# Binding a deazaflavin-dependent nitroreductase with a helical minibinder

The site on this actinomycete deazaflavin-dependent nitroreductase posed a mixed chemical problem. Aromatic and aliphatic side chains lay among polar groups, next to loops rich in arginine and lysine. A binder had to cover the greasy surface while compensating the polar groups for the water it displaced.

Target sequence: MTTDSLKSRFLQLGRHRAVARAIRATVPLDKAVTRLSGGRVHLVPEALLPQITLTTVGRRSGVARAVPLLYVHDGEDFVVIASNFGQEKHPAWSYNLEANPDAEVLLGTRRIPVHAQRMSEADRKRLWPSITAMWPAYDDYIDWAGDRTIKLYRLTPR

Starting binder: SKEFLEALREYMIMNRQYRQNKANMEDDDEPLSEAEIAGYRRGAEYMERRLIEKIAELIRLAAQ

The two are predicted to dock like this:
Amino acid sequence: MTTDSLKSRFLQLGRHRAVARAIRATVPLDKAVTRLSGGRVHLVPEALLPQITLTTVGRRSGVARAVPLLYVHDGEDFVVIASNFGQEKHPAWSYNLEANPDAEVLLGTRRIPVHAQRMSEADRKRLWPSITAMWPAYDDYIDWAGDRTIKLYRLTPR
Amino acid sequence: SKEFLEALREYMIMNRQYRQNKANMEDDDEPLSEAEIAGYRRGAEYMERRLIEKIAELIRLAAQ
Repeated sequence: MTTDSLKSRFLQLGRHRAVARAIRATVPLDKAVTRLSGGRVHLVPEALLPQITLTTVGRRSGVARAVPLLYVHDGEDFVVIASNFGQEKHPAWSYNLEANPDAEVLLGTRRIPVHAQRMSEADRKRLWPSITAMWPAYDDYIDWAGDRTIKLYRLTPR
Repeated sequence: SKEFLEALREYMIMNRQYRQNKANMEDDDEPLSEAEIAGYRRGAEYMERRLIEKIAELIRLAAQ
């Protein structure tokens, strides 16, 4: 076992706990990566990711609920993925859209009313290469979670 | 490097998806059973391990 191997293992253990805590507390990992790299590495701000804020009407509560989502385009539509750590139960916002498909997308400063539709399996198959080009972990995620249907929703500007 | 920037982009996307899934678990419009909560925790732990592996990769690439 080399000195680099021992150092790497020790750093991995200590950083594992710190990183896991930062991830769970939603603290940006930029500071952790910068510290571990001795100041040589800085992460790009999250604001540069392709994301929207989706506001749905709570199915049981009737209260507006906002959730930040990554998206891909399908023409002029937004496409979002209903995923909960590979679990069979879907996110609350997907159930909200099933009950009330009228929603709002915030893209930067633009508020865009949208109508939601669950996408067909054929649409899912067509879009999957674009999705995995954006989110490579989804292939591993499906392999880990087993054979399950991941729901996609098309959000059409209205 | 190009390899480093690609790994960094992947890390940022994975981290965003992780935070999104955590927030989805905390939505209370649909109460969760104990089995569902346990499943979410297992999935969260899986993604945390994947994120830690990606961070280790970034550190190795930065050291080159």

All structures and outcomes here were computed predictions, untested by experiment.

The binder had 64 residues, folded as two helices joined by an acidic loop. Each design made one or more swaps in the parent, meaning the best binder up to that point.

## The first helix and the connecting loop

Following the swap of Arg16 to Tyr in the first helix, the target was predicted to be bound about as well as by the parent. Arginine had hydrogen-bonded to target Gln51 and touched Leu70, whereas tyrosine lay against target Gln51 and Pro68. The new packing may have offset the lost hydrogen bond, and the parent stood.

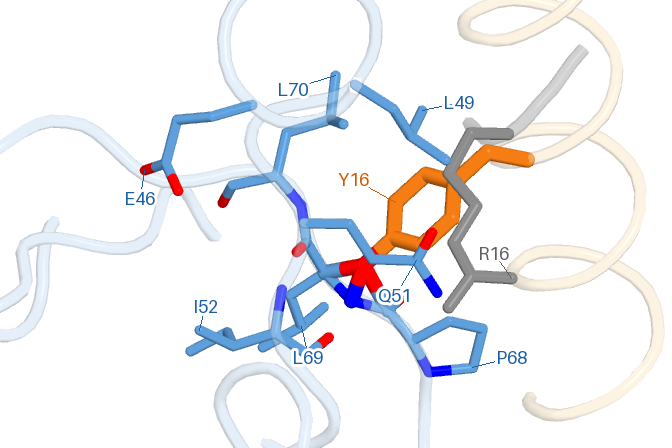
Arg16 to Tyr near target Gln51, Pro68 and Leu70, with the old side chain gray, the new one orange and target residues blue. Here and below, any dashes link polar atoms that lie close in one sampled model; the description keeps to bonds found in a majority of the models.

With Leu32 changed to Gln in the loop, the binder's modelled hold stayed about the same. Leucine had rested on target Lys89, which glutamine only grazed, suggesting that this contact mattered little. The swap was not kept.

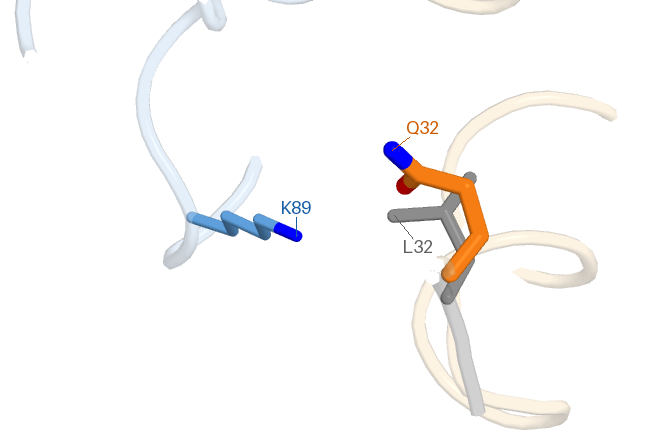
Leu32 to Gln beside target Lys89.

Versus the parent, a design combining Glu10 to His, Gln17 to Phe, Glu36 to Asp and Tyr40 to Trp was predicted to be the weaker binder. It could not be placed reliably, so its contacts were unknown. In the parent, Glu10 touched target Pro136, Gln17 hydrogen-bonded to target Tyr138, Glu36 paired with target Lys89, and Tyr40 hydrogen-bonded to target Asn84. Disturbing those polar links may have hurt, but no single swap could be blamed.

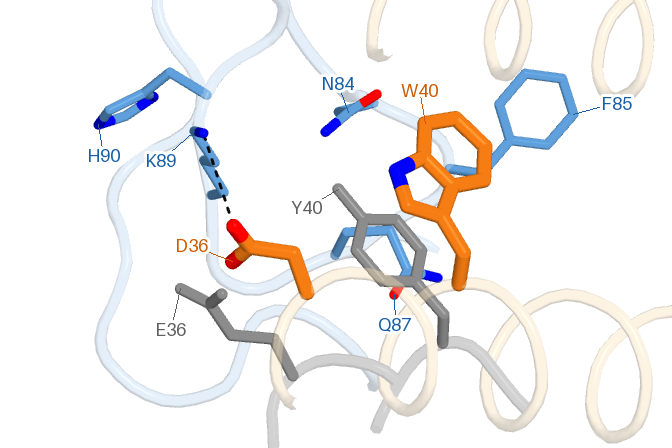
Tyr40 to Trp and Glu36 to Asp near target Asn84, Gln87 and Lys89.

Following Arg16 to Thr, the target was predicted to be bound far better, and this design became the parent. Threonine kept the hydrogen bond to target Gln51 while nestling against Gln51, Pro68, Leu69 and Leu70. Binder Glu10 and Met14 also reached target Trp135, though they had done so with tyrosine too. The likelier explanation was that a small, branched side chain combined the hydrogen bond with a close fit, as neither larger residue had.

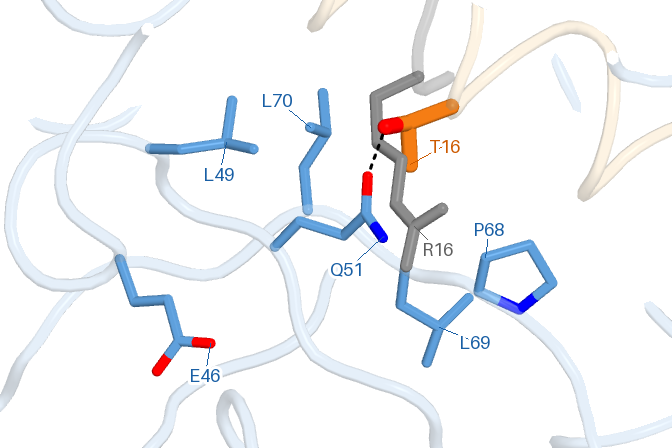
Arg16 to Thr among target Gln51, Pro68, Leu69 and Leu70.

With Met12 to Gln, Ile13 to Lys, Gln17 to Arg and Asp27 to Lys all present, the computed hold loosened greatly. No dependable binding arrangement emerged. The parent's Met12 had touched target Leu49, its Ile13 and Gln17 had sat against target Leu70 and Trp135, and its Asp27 had paired with target Arg65. Burying charge in a greasy patch and setting lysine beside arginine were both plausible costs, though they could not be separated.

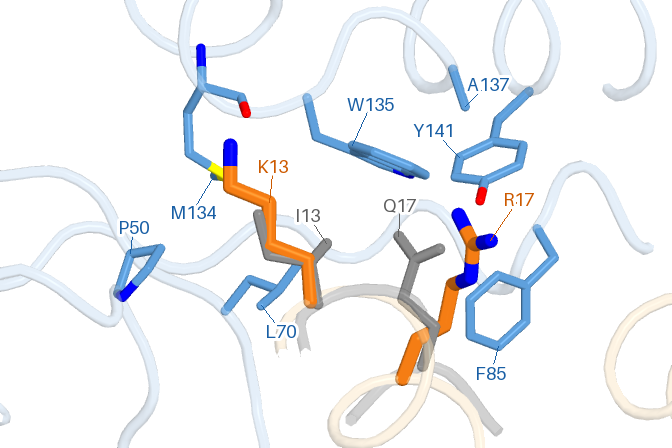
Gln17 to Arg and Ile13 to Lys, laid onto the parent's pose, near target Leu70, Phe85 and Trp135.

Versus the parent, the Ile13 to Trp design was expected to bind more weakly. Tryptophan retained isoleucine's contacts with target Leu70 and Trp135 and added Phe85, Ala137 and Tyr138. However, binder Arg9 lost its hydrogen bond to the backbone of target Met134, and binder Glu10 and Met14 left target Trp135. The large ring seemed to gain surface at its neighbours' expense, and isoleucine stayed.

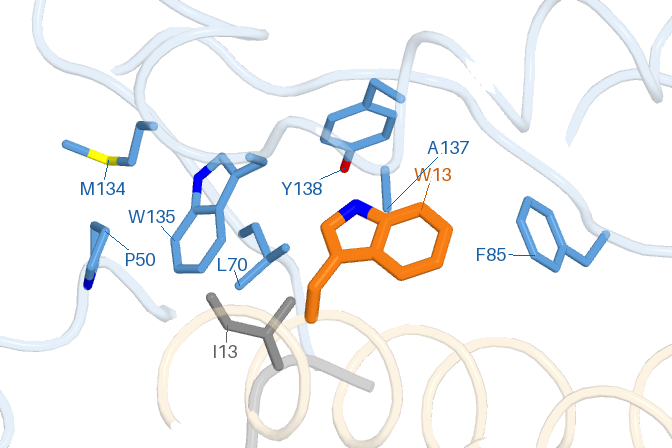
Ile13 to Trp among target Leu70, Phe85, Trp135 and Tyr138.

## The far end of the second helix

Following Ile55 to Glu, the target was predicted to be bound better than by the parent, and the swap was carried forward. Isoleucine had lain against target Val19 and Ile23. Glutamate instead formed a salt bridge with target Arg24, taking over from binder Glu48 as the binder shifted. This position may have offered a better placement for the charge pair, although the shift itself could also have contributed.

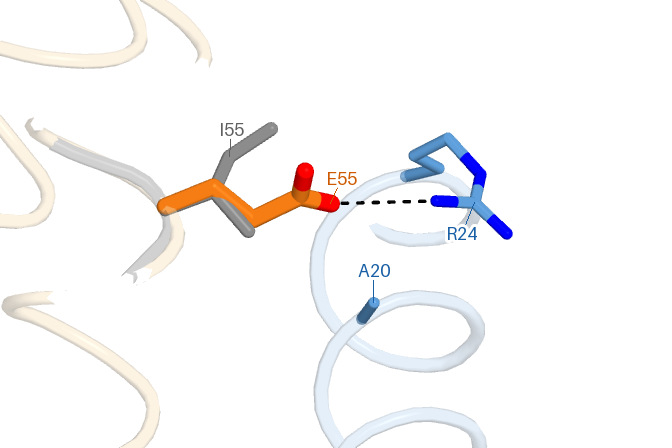
Ile55 to Glu near target Ala20 and Arg24, with the old binder laid onto the new pose.

With Ile59 changed to Met, the predicted grip held roughly steady. Both side chains leaned on target His16, so the more flexible methionine apparently added nothing, and isoleucine remained.

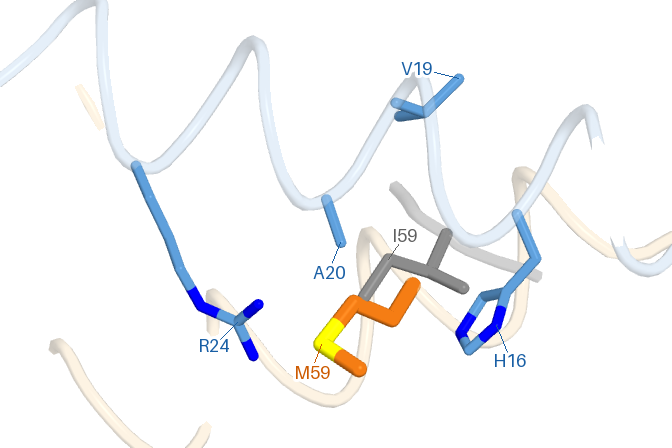
Ile59 to Met near target His16 and Val19.

## The acidic loop and its flanking helices

Versus the parent, the design with Arg9 to Phe, Asp27 to Gln, Asp29 to Trp and Pro31 to Asp was predicted to be a far weaker binder. Its position on the target was uncertain. Arg9 had hydrogen-bonded to the target backbone at Leu48 and Met134, both aspartates had paired with target Arg65, and Pro31 had touched target Arg60. Binder Asp29 had also hydrogen-bonded to target Arg60 and Ser61. Aromatic replacements could hardly reproduce that polar network, but each swap's share was unknown.

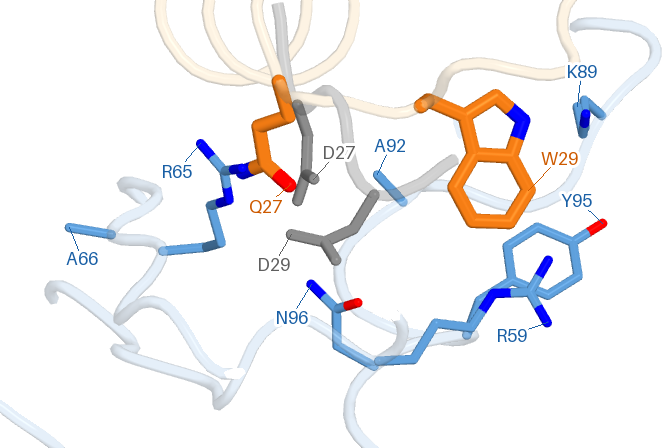
Asp29 to Trp and Asp27 to Gln, laid onto the parent's pose, near target Arg59, Arg65 and Asn96.

Following Pro31 to Asp alone, modelled binding was worse than the parent's. Aspartate gained a salt bridge with target Arg60 but gave up proline's packing there and its backbone hydrogen bond to target Lys89. Proline's rigidity may have held the loop in a shape worth more than the added charge pair, and proline was retained.

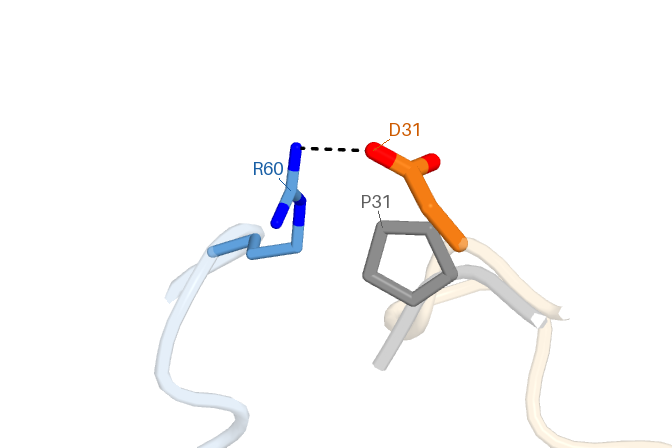
Pro31 to Asp beside target Arg60.

With Met14 changed to Leu in the first helix, the computed hold was about the same. Either residue covered target Trp135, as suited two hydrophobic side chains of similar size. The parent was unchanged.

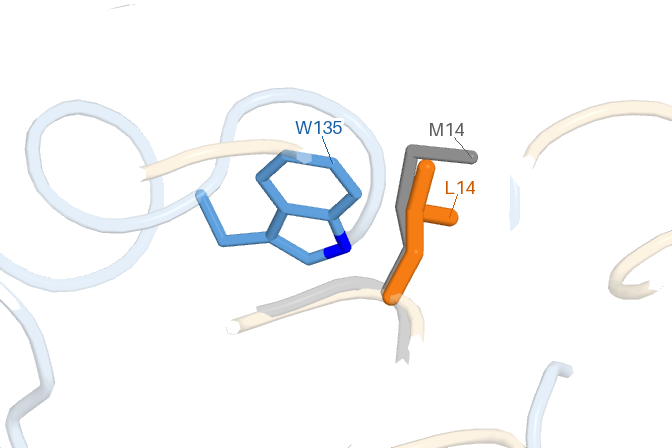
Met14 to Leu beside target Trp135.

Versus the parent, the Ile59 to Ser design was predicted to be about as good a binder, and it was not adopted. Even serine reached target His16 from the second helix. Together with the methionine result, this suggested little preference for size or greasiness here.

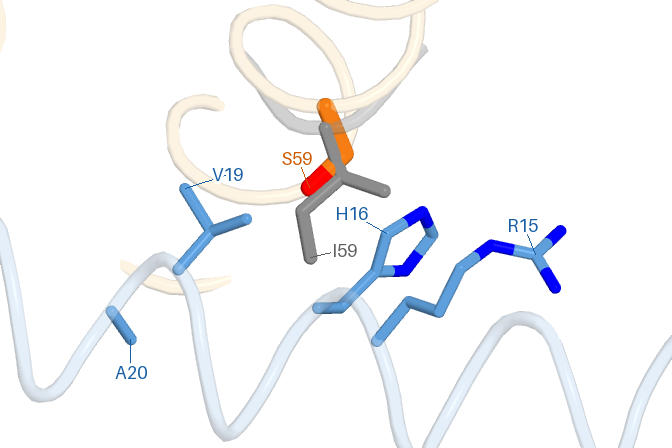
Ile59 to Ser near target Arg15, His16 and Val19.

Following Met14 to Leu, Asp27 to Asn, Asp29 to Glu and Met47 to Phe together, the target was predicted to be bound better, and all four swaps entered the parent. Asn27 gave up the salt bridge to target Arg65 and hydrogen-bonded to the backbone of target Ala66. Glu29 preserved the links to target Arg60, Ser61 and Arg65. Phe47 kept methionine's contact with target Phe85 and added Tyr141, a plausible fit among aromatic rings, while Leu14 stayed on target Trp135. The binder also shifted. Only Leu14 had been tried alone, with no clear effect, so the gain belonged to the set.

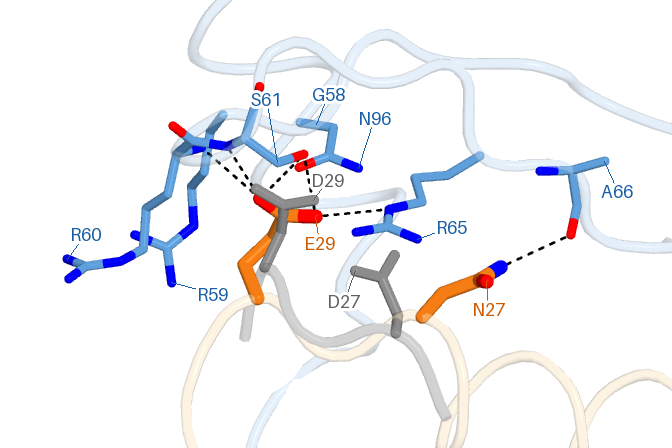
Asp29 to Glu and Asp27 to Asn near target Arg60, Ser61, Arg65 and Ala66.

## Polar and outlying positions across the binder

With Arg19 changed to Tyr in the first helix, the predicted hold loosened sharply. Arginine had hydrogen-bonded to target Gln51 and rested on Pro68, despite the nearby positive charge of target Lys31. Tyrosine lay against target Val27 and Pro28 instead, the binder moved, and its Gln20 lost a hydrogen bond to the backbone of target Ser83. Arginine, which was retained, probably helped to seat the helix.

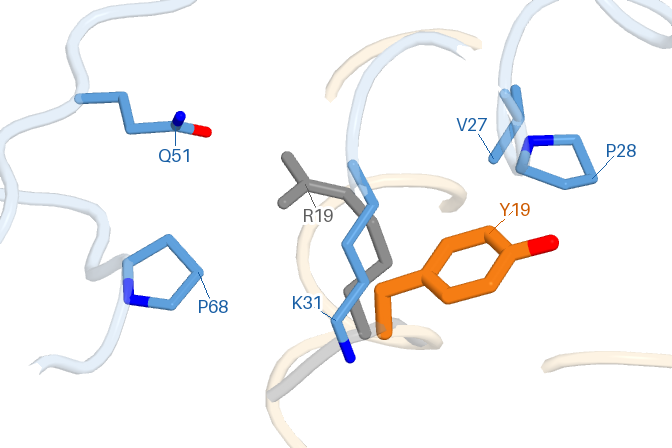
Arg19 to Tyr among target Val27, Pro28, Lys31, Gln51 and Pro68.

Versus the parent, the Glu48 to Lys design was expected to bind about equally well. This second-helix position had lost its pairing with target Arg24 when Glu55 arrived, and neither side chain now made a lasting contact. That probably explained the tolerance of a reversed charge, and the swap was left out.

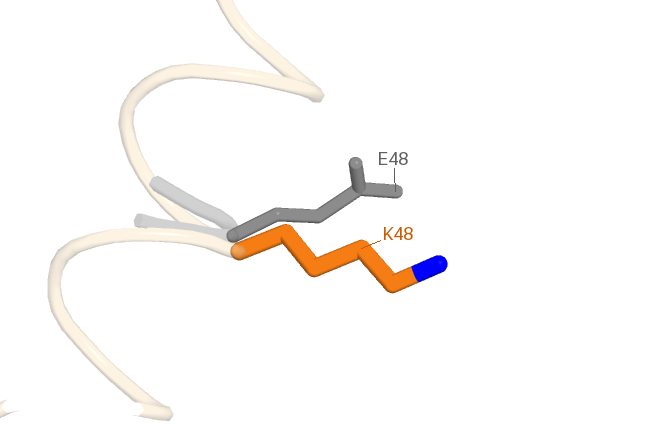
Glu48 to Lys, with no target residue close enough to draw.

Following Ala63 to Arg near the binder's C-terminus, predicted binding roughly matched the parent's. Neither residue engaged the target consistently, and alanine stayed.

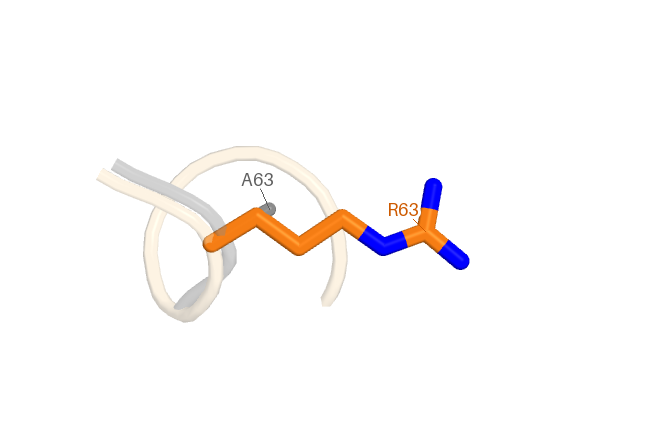
Ala63 to Arg, with the old binder laid onto the new pose and no target residue near enough to show.

With Asn27 to Tyr, Glu30 to Gln, Phe47 to Tyr and Glu55 to Leu combined, the modelled hold became far looser. Tyr27 exchanged the hydrogen bond to target Ala66 for one to Asn96, and Tyr47 hydrogen-bonded to target Tyr141 where phenylalanine had packed. Gln30 still touched target Arg59 and Arg60 but could form no salt bridges, while Leu55 left target Arg24 for Val19. Lost charge pairing fitted the earlier result at position 55, but the binder shifted and no swap was isolated. The parent stood.

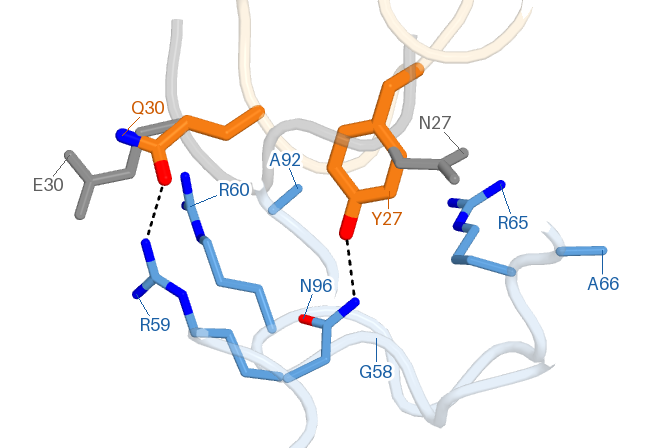
Asn27 to Tyr and Glu30 to Gln near target Arg59, Arg60, Arg65 and Asn96.

## The whole interface

The best design carried Met14 to Leu, Arg16 to Thr, Asp27 to Asn, Asp29 to Glu, Met47 to Phe and Ile55 to Glu. It was predicted to bind far better than the starting binder, with a confidently modelled interface.

Its sequence: SKEFLEALREYMILNTQYRQNKANMENDEEPLSEAEIAGYRRGAEYFERRLIEKEAELIRLAAQ

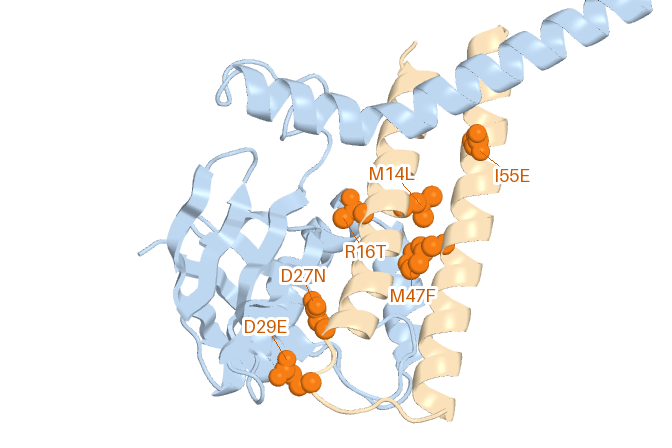
The final complex, with the target pale blue, the binder pale orange and side chains that differ from the start as orange spheres.

The predictions favored a closely seated first helix. The clearest evidence from single swaps supported a small hydrogen-bonding threonine at binder position 16 and arginine at 19, both engaging target Gln51, and a moderate aliphatic side chain at 13 against target Leu70 and Trp135. Elsewhere, single swaps supported proline at binder position 31 and an acid at 55 facing target Arg24.

Less directly, the combined swaps favored a hydrogen-bonding glutamine at binder position 17, acids at 29 and 30 for the target's arginines, and phenylalanine at 47 against target Phe85 and Tyr141. Binder positions 14, 48, 59 and 63 tolerated the swaps tried. The predictions argued against tryptophan at 13, tyrosine at 19 and aspartate at 31, and more tentatively against placing positive charge in the patch around target Trp135 or stripping acids from the binder's loop.